# Redesigning a minibinder against a RelE/ParE family toxin

The binder covers a surface of helices and strand edges, with a hydrophobic patch bordered by charged side chains. The target is a type II toxin-antitoxin system RelE/ParE family toxin from Alphaproteobacteria.

Target sequence: MTFRIVFRASARRDIEVLAGHSEIRWGKRQTRQYLDELESNIQQLVDNPLRYPEFEPRPNLRRMNCGRHAVFYAVEEGRIEIVRVLHVASDLNQLI

Starting 94-residue binder: MIEEIAKKLKEKYPNARGTLEAFKLEDGEFLVLFVLEYPDGRQRYYYGIFDEGKFSRVVERSSLFKAIADFIELLLGRKQIIKEFPEDILELLR

The two are predicted to dock like this:
Amino acid sequence: MTFRIVFRASARRDIEVLAGHSEIRWGKRQTRQYLDELESNIQQLVDNPLRYPEFEPRPNLRRMNCGRHAVFYAVEEGRIEIVRVLHVASDLNQLI
Amino acid sequence: MIEEIAKKLKEKYPNARGTLEAFKLEDGEFLVLFVLEYPDGRQRYYYGIFDEGKFSRVVERSSLFKAIADFIELLLGRKQIIKEFPEDILELLR
Repeated sequence: MTFRIVFRASARRDIEVLAGHSEIRWGKRQTRQYLDELESNIQQLVDNPLRYPEFEPRPNLRRMNCGRHAVFYAVEEGRIEIVRVLHVASDLNQLI
Repeated sequence: MIEEIAKKLKEKYPNARGTLEAFKLEDGEFLVLFVLEYPDGRQRYYYGIFDEGKFSRVVERSSLFKAIADFIELLLGRKQIIKEFPEDILELLR
């Protein structure tokens, strides 16, 4: 079965925030490199959607760590929904 | 104004629904990022400039990350952002 990656609006905003912070701190080249790496890891989820553990407070979500961020996603029939992309130091219980 | 942007997107992309985010720039233009979802579930990713009731530029990217990278570079390059409209509640279609 082939899975499609889709992004919830909340995840889009999370990525915008991290991209903005990164560009201010490290410039556009470093930011594009980080975004490319994040995208690559997210796309690899289609090969094994259940690879990463369920997130205990919200067991329908799974957590993949990628660099300094945690990617929270849900696996549904034929699709993987990216729900949040949060810095690993964030208070995940309040943000999710 | 967000409603006006959403209305124009609905006219241009009548078979899609989605979300948008817009930033009002100092010169009265809006820099807009929008994601359209079609009935088959696929998403398409865009950014553009909205000025005087219409889009003067719209760019599609095949990747959300590419669209966001371009959008953020343009946003920060304009330097003088007057107001952010973080509206994810706007539906482009019903």

All structures and outcomes here are computational predictions, not measurements. Each trial mutates the binder and is compared with the parent sequence, meaning the best design so far.

## L20Y + Q43W + D70W

If the binder takes on L20Y + Q43W + D70W, its engagement with the target will likely be severely impaired. No reliable pose emerges. In the parent sequence, Q43 hydrogen-bonds to the backbone of target F7 and D70 pairs with target R32, while L20 has no steady contact. Tryptophan probably suits neither polar role.

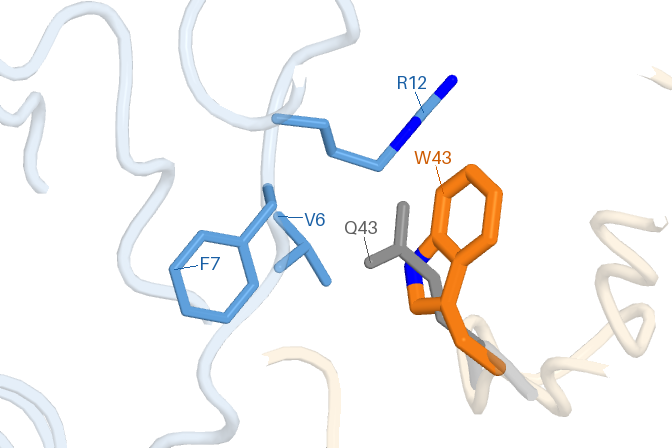
Q43W beside target V6, F7 and R12, with the old side chain gray, the new one orange and target residues blue. Only one of the repeated predictions is pictured each time, with dashes for its possible hydrogen bonds; only those that persist from model to model count as bonds in the text.

## F65Y + E73N + D88N

With F65Y + E73N + D88N, predicted binding gets much worse. On helix 2, Y65 loses phenylalanine's contacts with target I15 and L35, perhaps because its hydroxyl suits that greasy patch poorly. N73 trades salt bridges to target K28 and R32 for a hydrogen bond to E23. Binder position 88 stays unengaged.

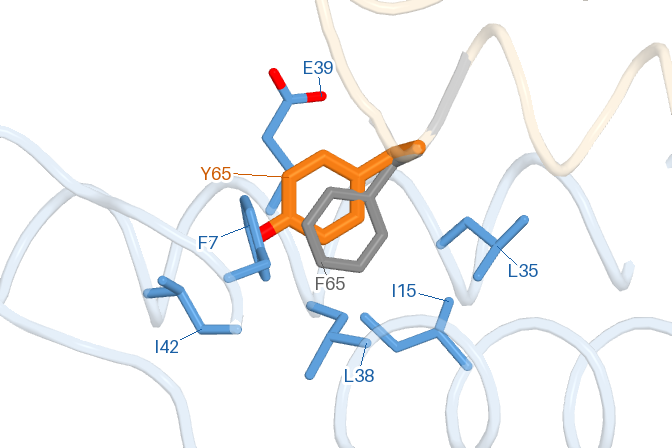
F65Y among target F7, I15, L35, L38, E39 and I42.

## L64I + A69V + L76S

L64I + A69V + L76S likely makes a poorer binder than the parent sequence. I64 keeps the same partners and V69 adds target L35. However, S76 exchanges packing against target E23 and I24 for a hydrogen bond to E23, and binder I72 loses target A19 and G20. Reduced hydrophobic cover is a plausible cause.

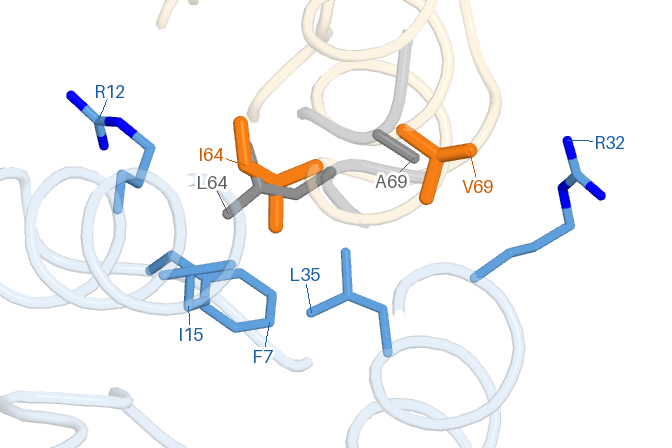
L64I and A69V near target F7, R12, R32 and L35.

## I68L + D70N + I72L

I68L + D70N + I72L leaves the predicted hold on the target far looser. L68 retains target I15 and E16, but neutral N70 gives up the salt bridge to target R32. L72 keeps target A19 while losing G20 and E23, suggesting that shape matters even between isomers.

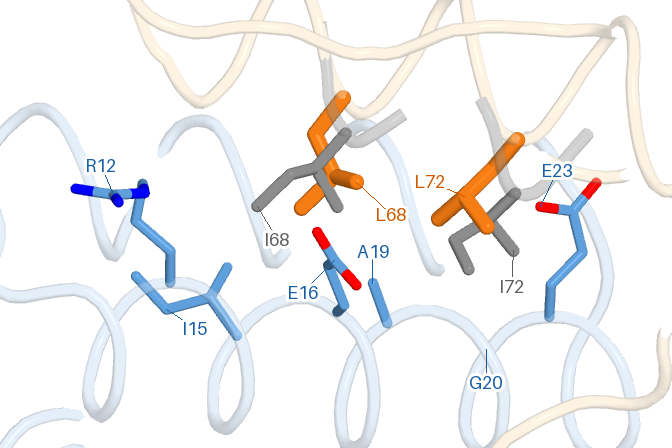
I72L and I68L against target I15, E16, A19, G20 and E23.

## E21K + R42H + Q43E

Given E21K + R42H + Q43E, engagement will likely be impaired. K21, on strand 1, turns repulsion with target E16 into a salt bridge, while H42 loses a marginal contact with target R4. E43 cannot donate glutamine's hydrogen bond to the target F7 backbone, which may outweigh the gain.

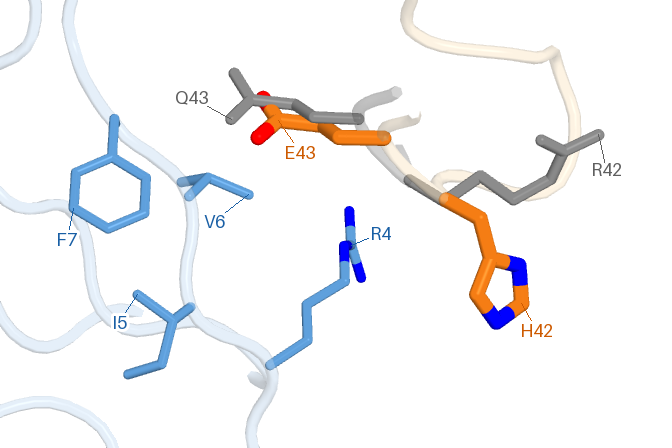
Q43E and R42H beside target R4, I5, V6 and F7.

## E21R + L64Q + E73R

As for E21R + L64Q + E73R, modelled binding gets much worse. R21 pairs with target E16 but approaches positive R13. R73 replaces salt bridges to target K28 and R32 with a like charge beside K28. Q64 keeps leucine's partners, so repulsion is a reasonable suspect.

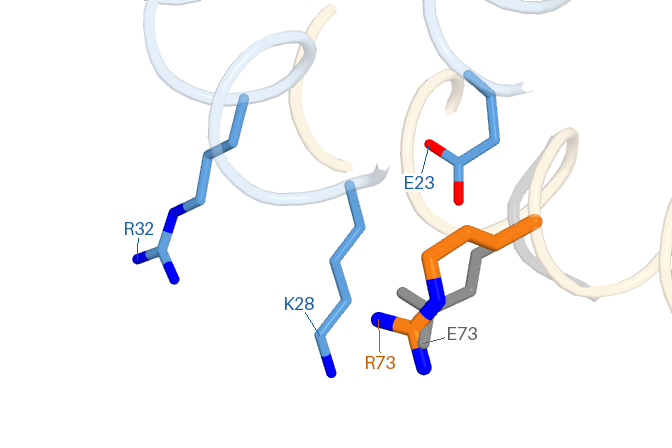
E73R near target E23, K28 and R32.

## S63T + L64I

S63T + L64I is likely on par with the parent sequence, which stays. T63 preserves the loop's hydrogen bond to target E39 and adds packing there, while I64 still rests on target F7 and R12. Both swaps conserve the chemistry, and losing binder K66's salt bridge to target D36 appears tolerable.

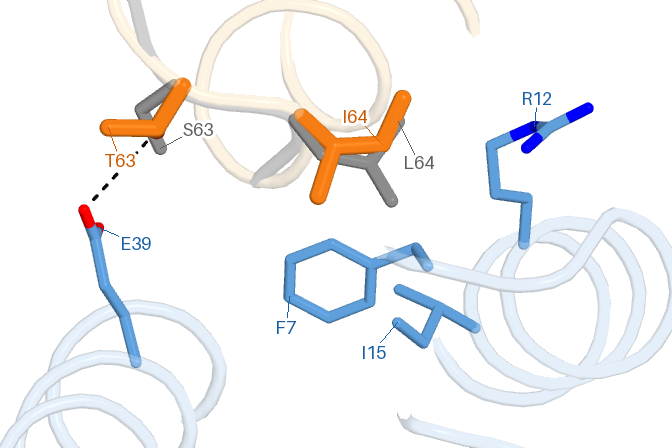
L64I and S63T beside target F7, R12, I15 and E39.

## E21R + F65N + I68W

E21R + F65N + I68W leaves the predicted grip far weaker, with no trustworthy pose. Small, polar asparagine probably cannot replace F65 in the target's hydrophobic patch, and tryptophan may crowd target I15 and E16, where I68 sits. R21's part is unclear.

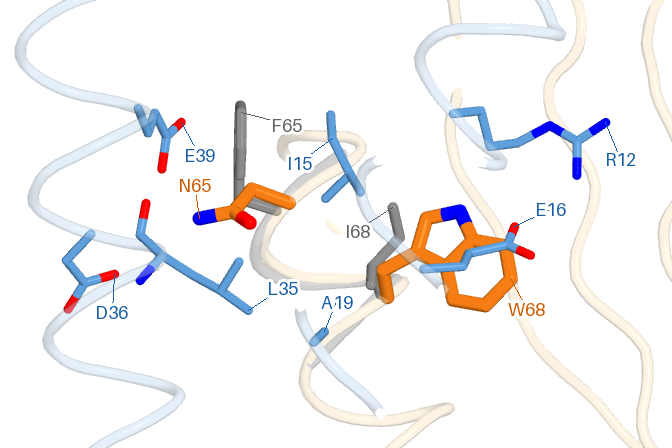
F65N and I68W laid onto the parent sequence's pose, near target I15, E16, L35 and E39.

## T19N + L76F + I82D

If the binder takes on T19N + L76F + I82D, engagement will likely be enhanced. N19 keeps the hydrogen bond to target R12 and adds packing on A9. F76 retains target E23 and I24 and reaches G20, where the absent side chain plausibly leaves room for a ring. D82 makes no steady contact. All three mutations carry forward.

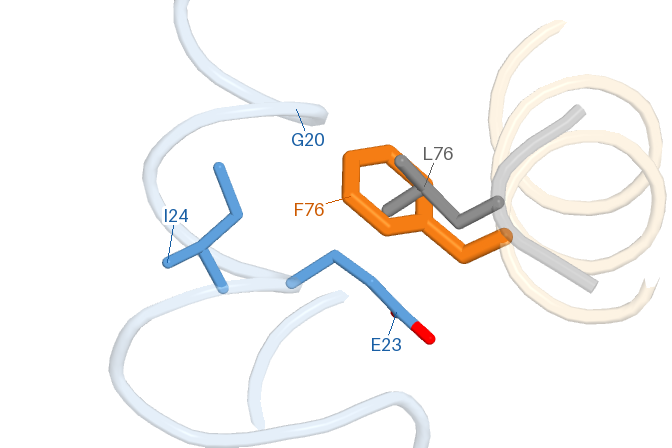
L76F against target G20, E23 and I24.

## E21S + F65M

With E21S + F65M, predicted binding gets better. Glutamate 21 pairs with target R12 but sits near negative E16, whereas neutral serine hydrogen-bonds to both. M65 stays in the hydrophobic patch, though without target L38 and I42. Relieved repulsion may explain the gain, and both mutations enter the parent sequence.

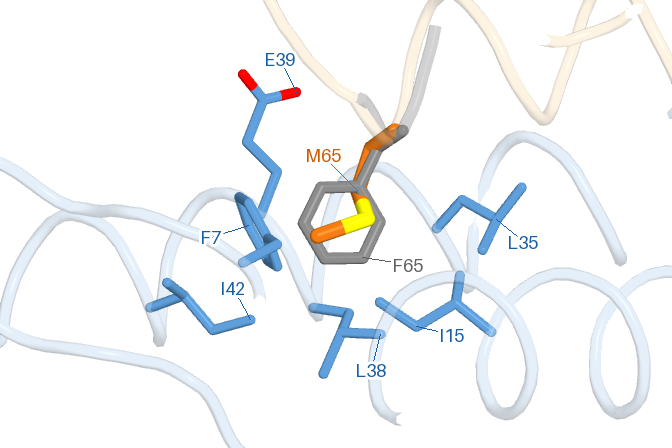
F65M among target F7, I15, L35, L38, E39 and I42.

## L20V + Q43K + E73A

L20V + Q43K + E73A likely gives a far poorer binder. V20, like leucine, only grazes target R12. K43 loses the hydrogen bond and packing with target F7, and A73 forfeits salt bridges to target K28 and R32. Two separate polar anchors disappear together, so either could be responsible.

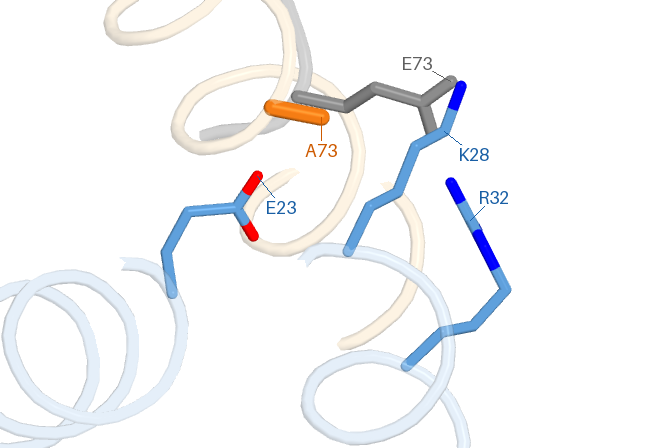
E73A near target E23, K28 and R32.

## M65F + A69G

M65F + A69G leaves the predicted hold about as it was, and neither mutation is kept. F65 recovers target L38 and I42, while G69 swaps packing on target R32 for a backbone hydrogen bond. Glycine's tendency to destabilize helices might offset the extra packing.

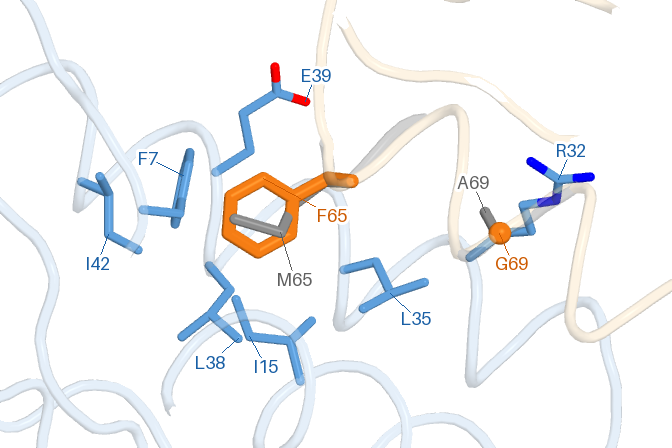
M65F and A69G near target F7, R32, L35, L38 and I42.

## S21F + Y45V + D70P

Given S21F + Y45V + D70P, engagement will likely be badly impaired. The complex has no dependable pose. Phenylalanine cannot make S21's hydrogen bonds to target R12 and E16, and valine is much shorter than Y45, which rests on target F7. Proline removes the charge facing target R32 and may distort helix 2.

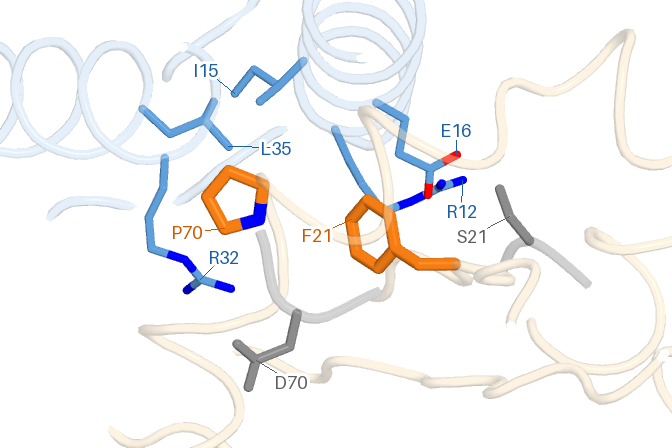
S21F and D70P laid onto the parent sequence's pose, near target R12, E16 and R32.

## S21E + Q43K

When it comes to S21E + Q43K, computed binding gets much worse. E21 loses serine's hydrogen bonds and restores the negative charge beside target E16. K43 again lacks the bond to the target F7 backbone, reinforcing the impression that strand 3 needs glutamine here.

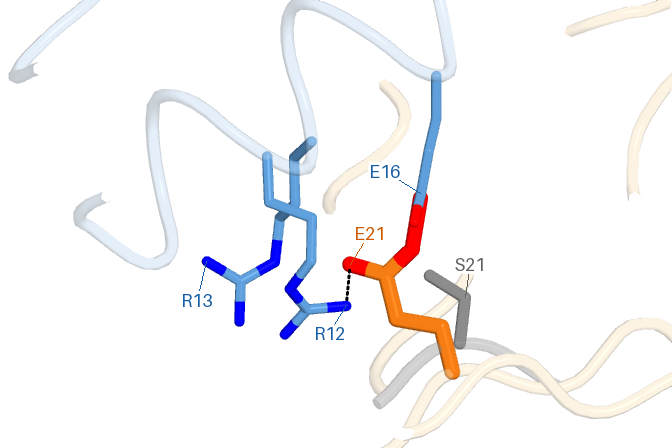
S21E beside target R12, R13 and E16.

## L33Y + G41W + L64R

L33Y + G41W + L64R likely makes a far poorer binder, and no convincing pose is found. L33 and L64 both lean on target R12, so a bulkier tyrosine could crowd it and arginine could repel it. Tryptophan may not fit where G41 skims target R4 and V6.

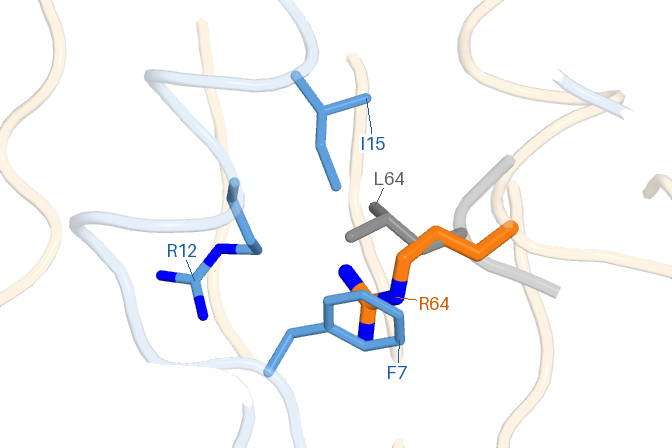
L64R near target F7, R12 and I15.

## M65F + D88S + L90D

M65F + D88S + L90D leaves the predicted hold tighter. F65 regains target L38 and I42, and S88 brushes target E16. On strand 5, D90 replaces an unengaged leucine and forms salt bridges with target R12 and R13. Since M65F brings no net gain alongside A69G, this charge pairing is a plausible contributor. All three mutations carry forward.

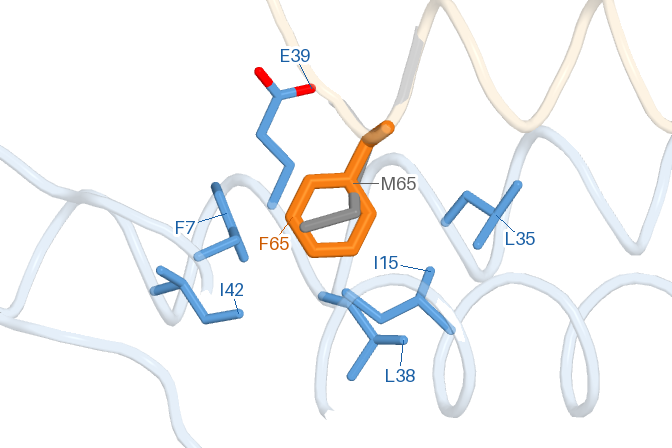
M65F among target F7, I15, L35, L38, E39 and I42.

## N19T + I68L + D90L

If the binder takes on N19T + I68L + D90L, engagement will likely be impaired. T19 keeps its bond to target R12 but loses A9, and L68 retains isoleucine's partners. L90 merely packs against target R13, surrendering its salt bridges, which again suggests an acid belongs here.

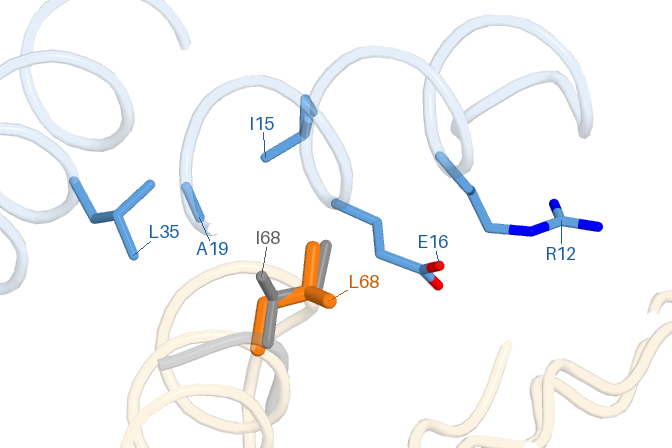
I68L near target R12, I15, E16, A19 and L35.

## F65L + A69Y

With F65L + A69Y, predicted binding stays about where it was, so the parent sequence stands. L65 loses only target I42, while Y69 extends from target R32 to T31 and L35. That added packing may compensate for binder D70 and E73 losing their salt bridges to target R32.

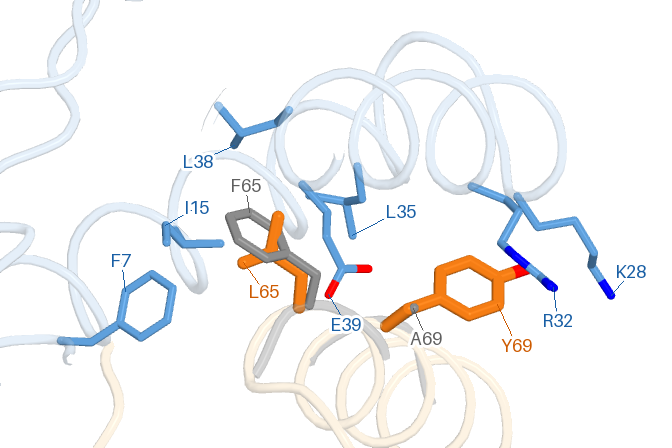
F65L and A69Y near target F7, I15, R32, L35 and L38.

## What this target wants from a binder

The best design carries T19N + E21S + L76F + I82D + D88S + L90D, with F65 restored. It has a confidently modelled interface and is predicted to bind far better than the start.

Final sequence: MIEEIAKKLKEKYPNARGNLSAFKLEDGEFLVLFVLEYPDGRQRYYYGIFDEGKFSRVVERSSLFKAIADFIELLFGRKQIDKEFPESIDELLR

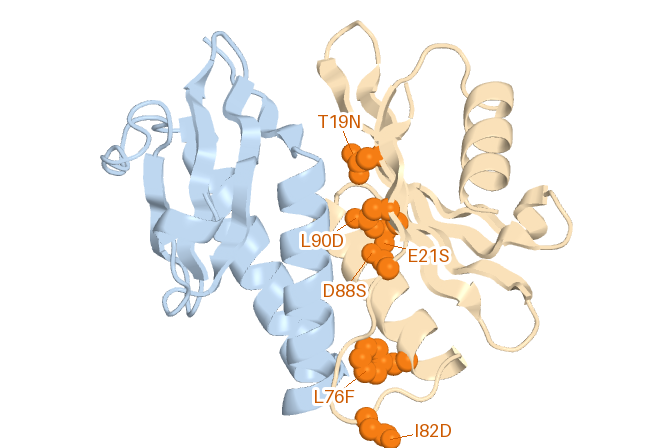
The final complex, with the target pale blue, the binder pale orange and side chains that differ from the start as orange spheres.

Because mutations come in groups, individual preferences remain inferences. The predictions favor a hydrophobic face on binder helix 2. Position 65 covers the target patch around F7, I15 and L35, with phenylalanine reaching furthest and methionine or leucine also workable. Leucine or isoleucine suits binder position 64, isoleucine suits 68 and 72, and phenylalanine suits 76.

Around that core, the predictions favor matched polar partners. Binder Q43 bonds to the target F7 backbone, N19 to target R12, and small, neutral S21 to target E16. Acids at binder 70 and 73 face the target's K28 and R32 region, and binder D90 meets target R12 and R13.

The predictions argue against polar side chains at binder 65, serine at 76, replacing Q43, and positive charges at 64 or 73. They also discourage proline in helix 2 and adding several bulky rings at once.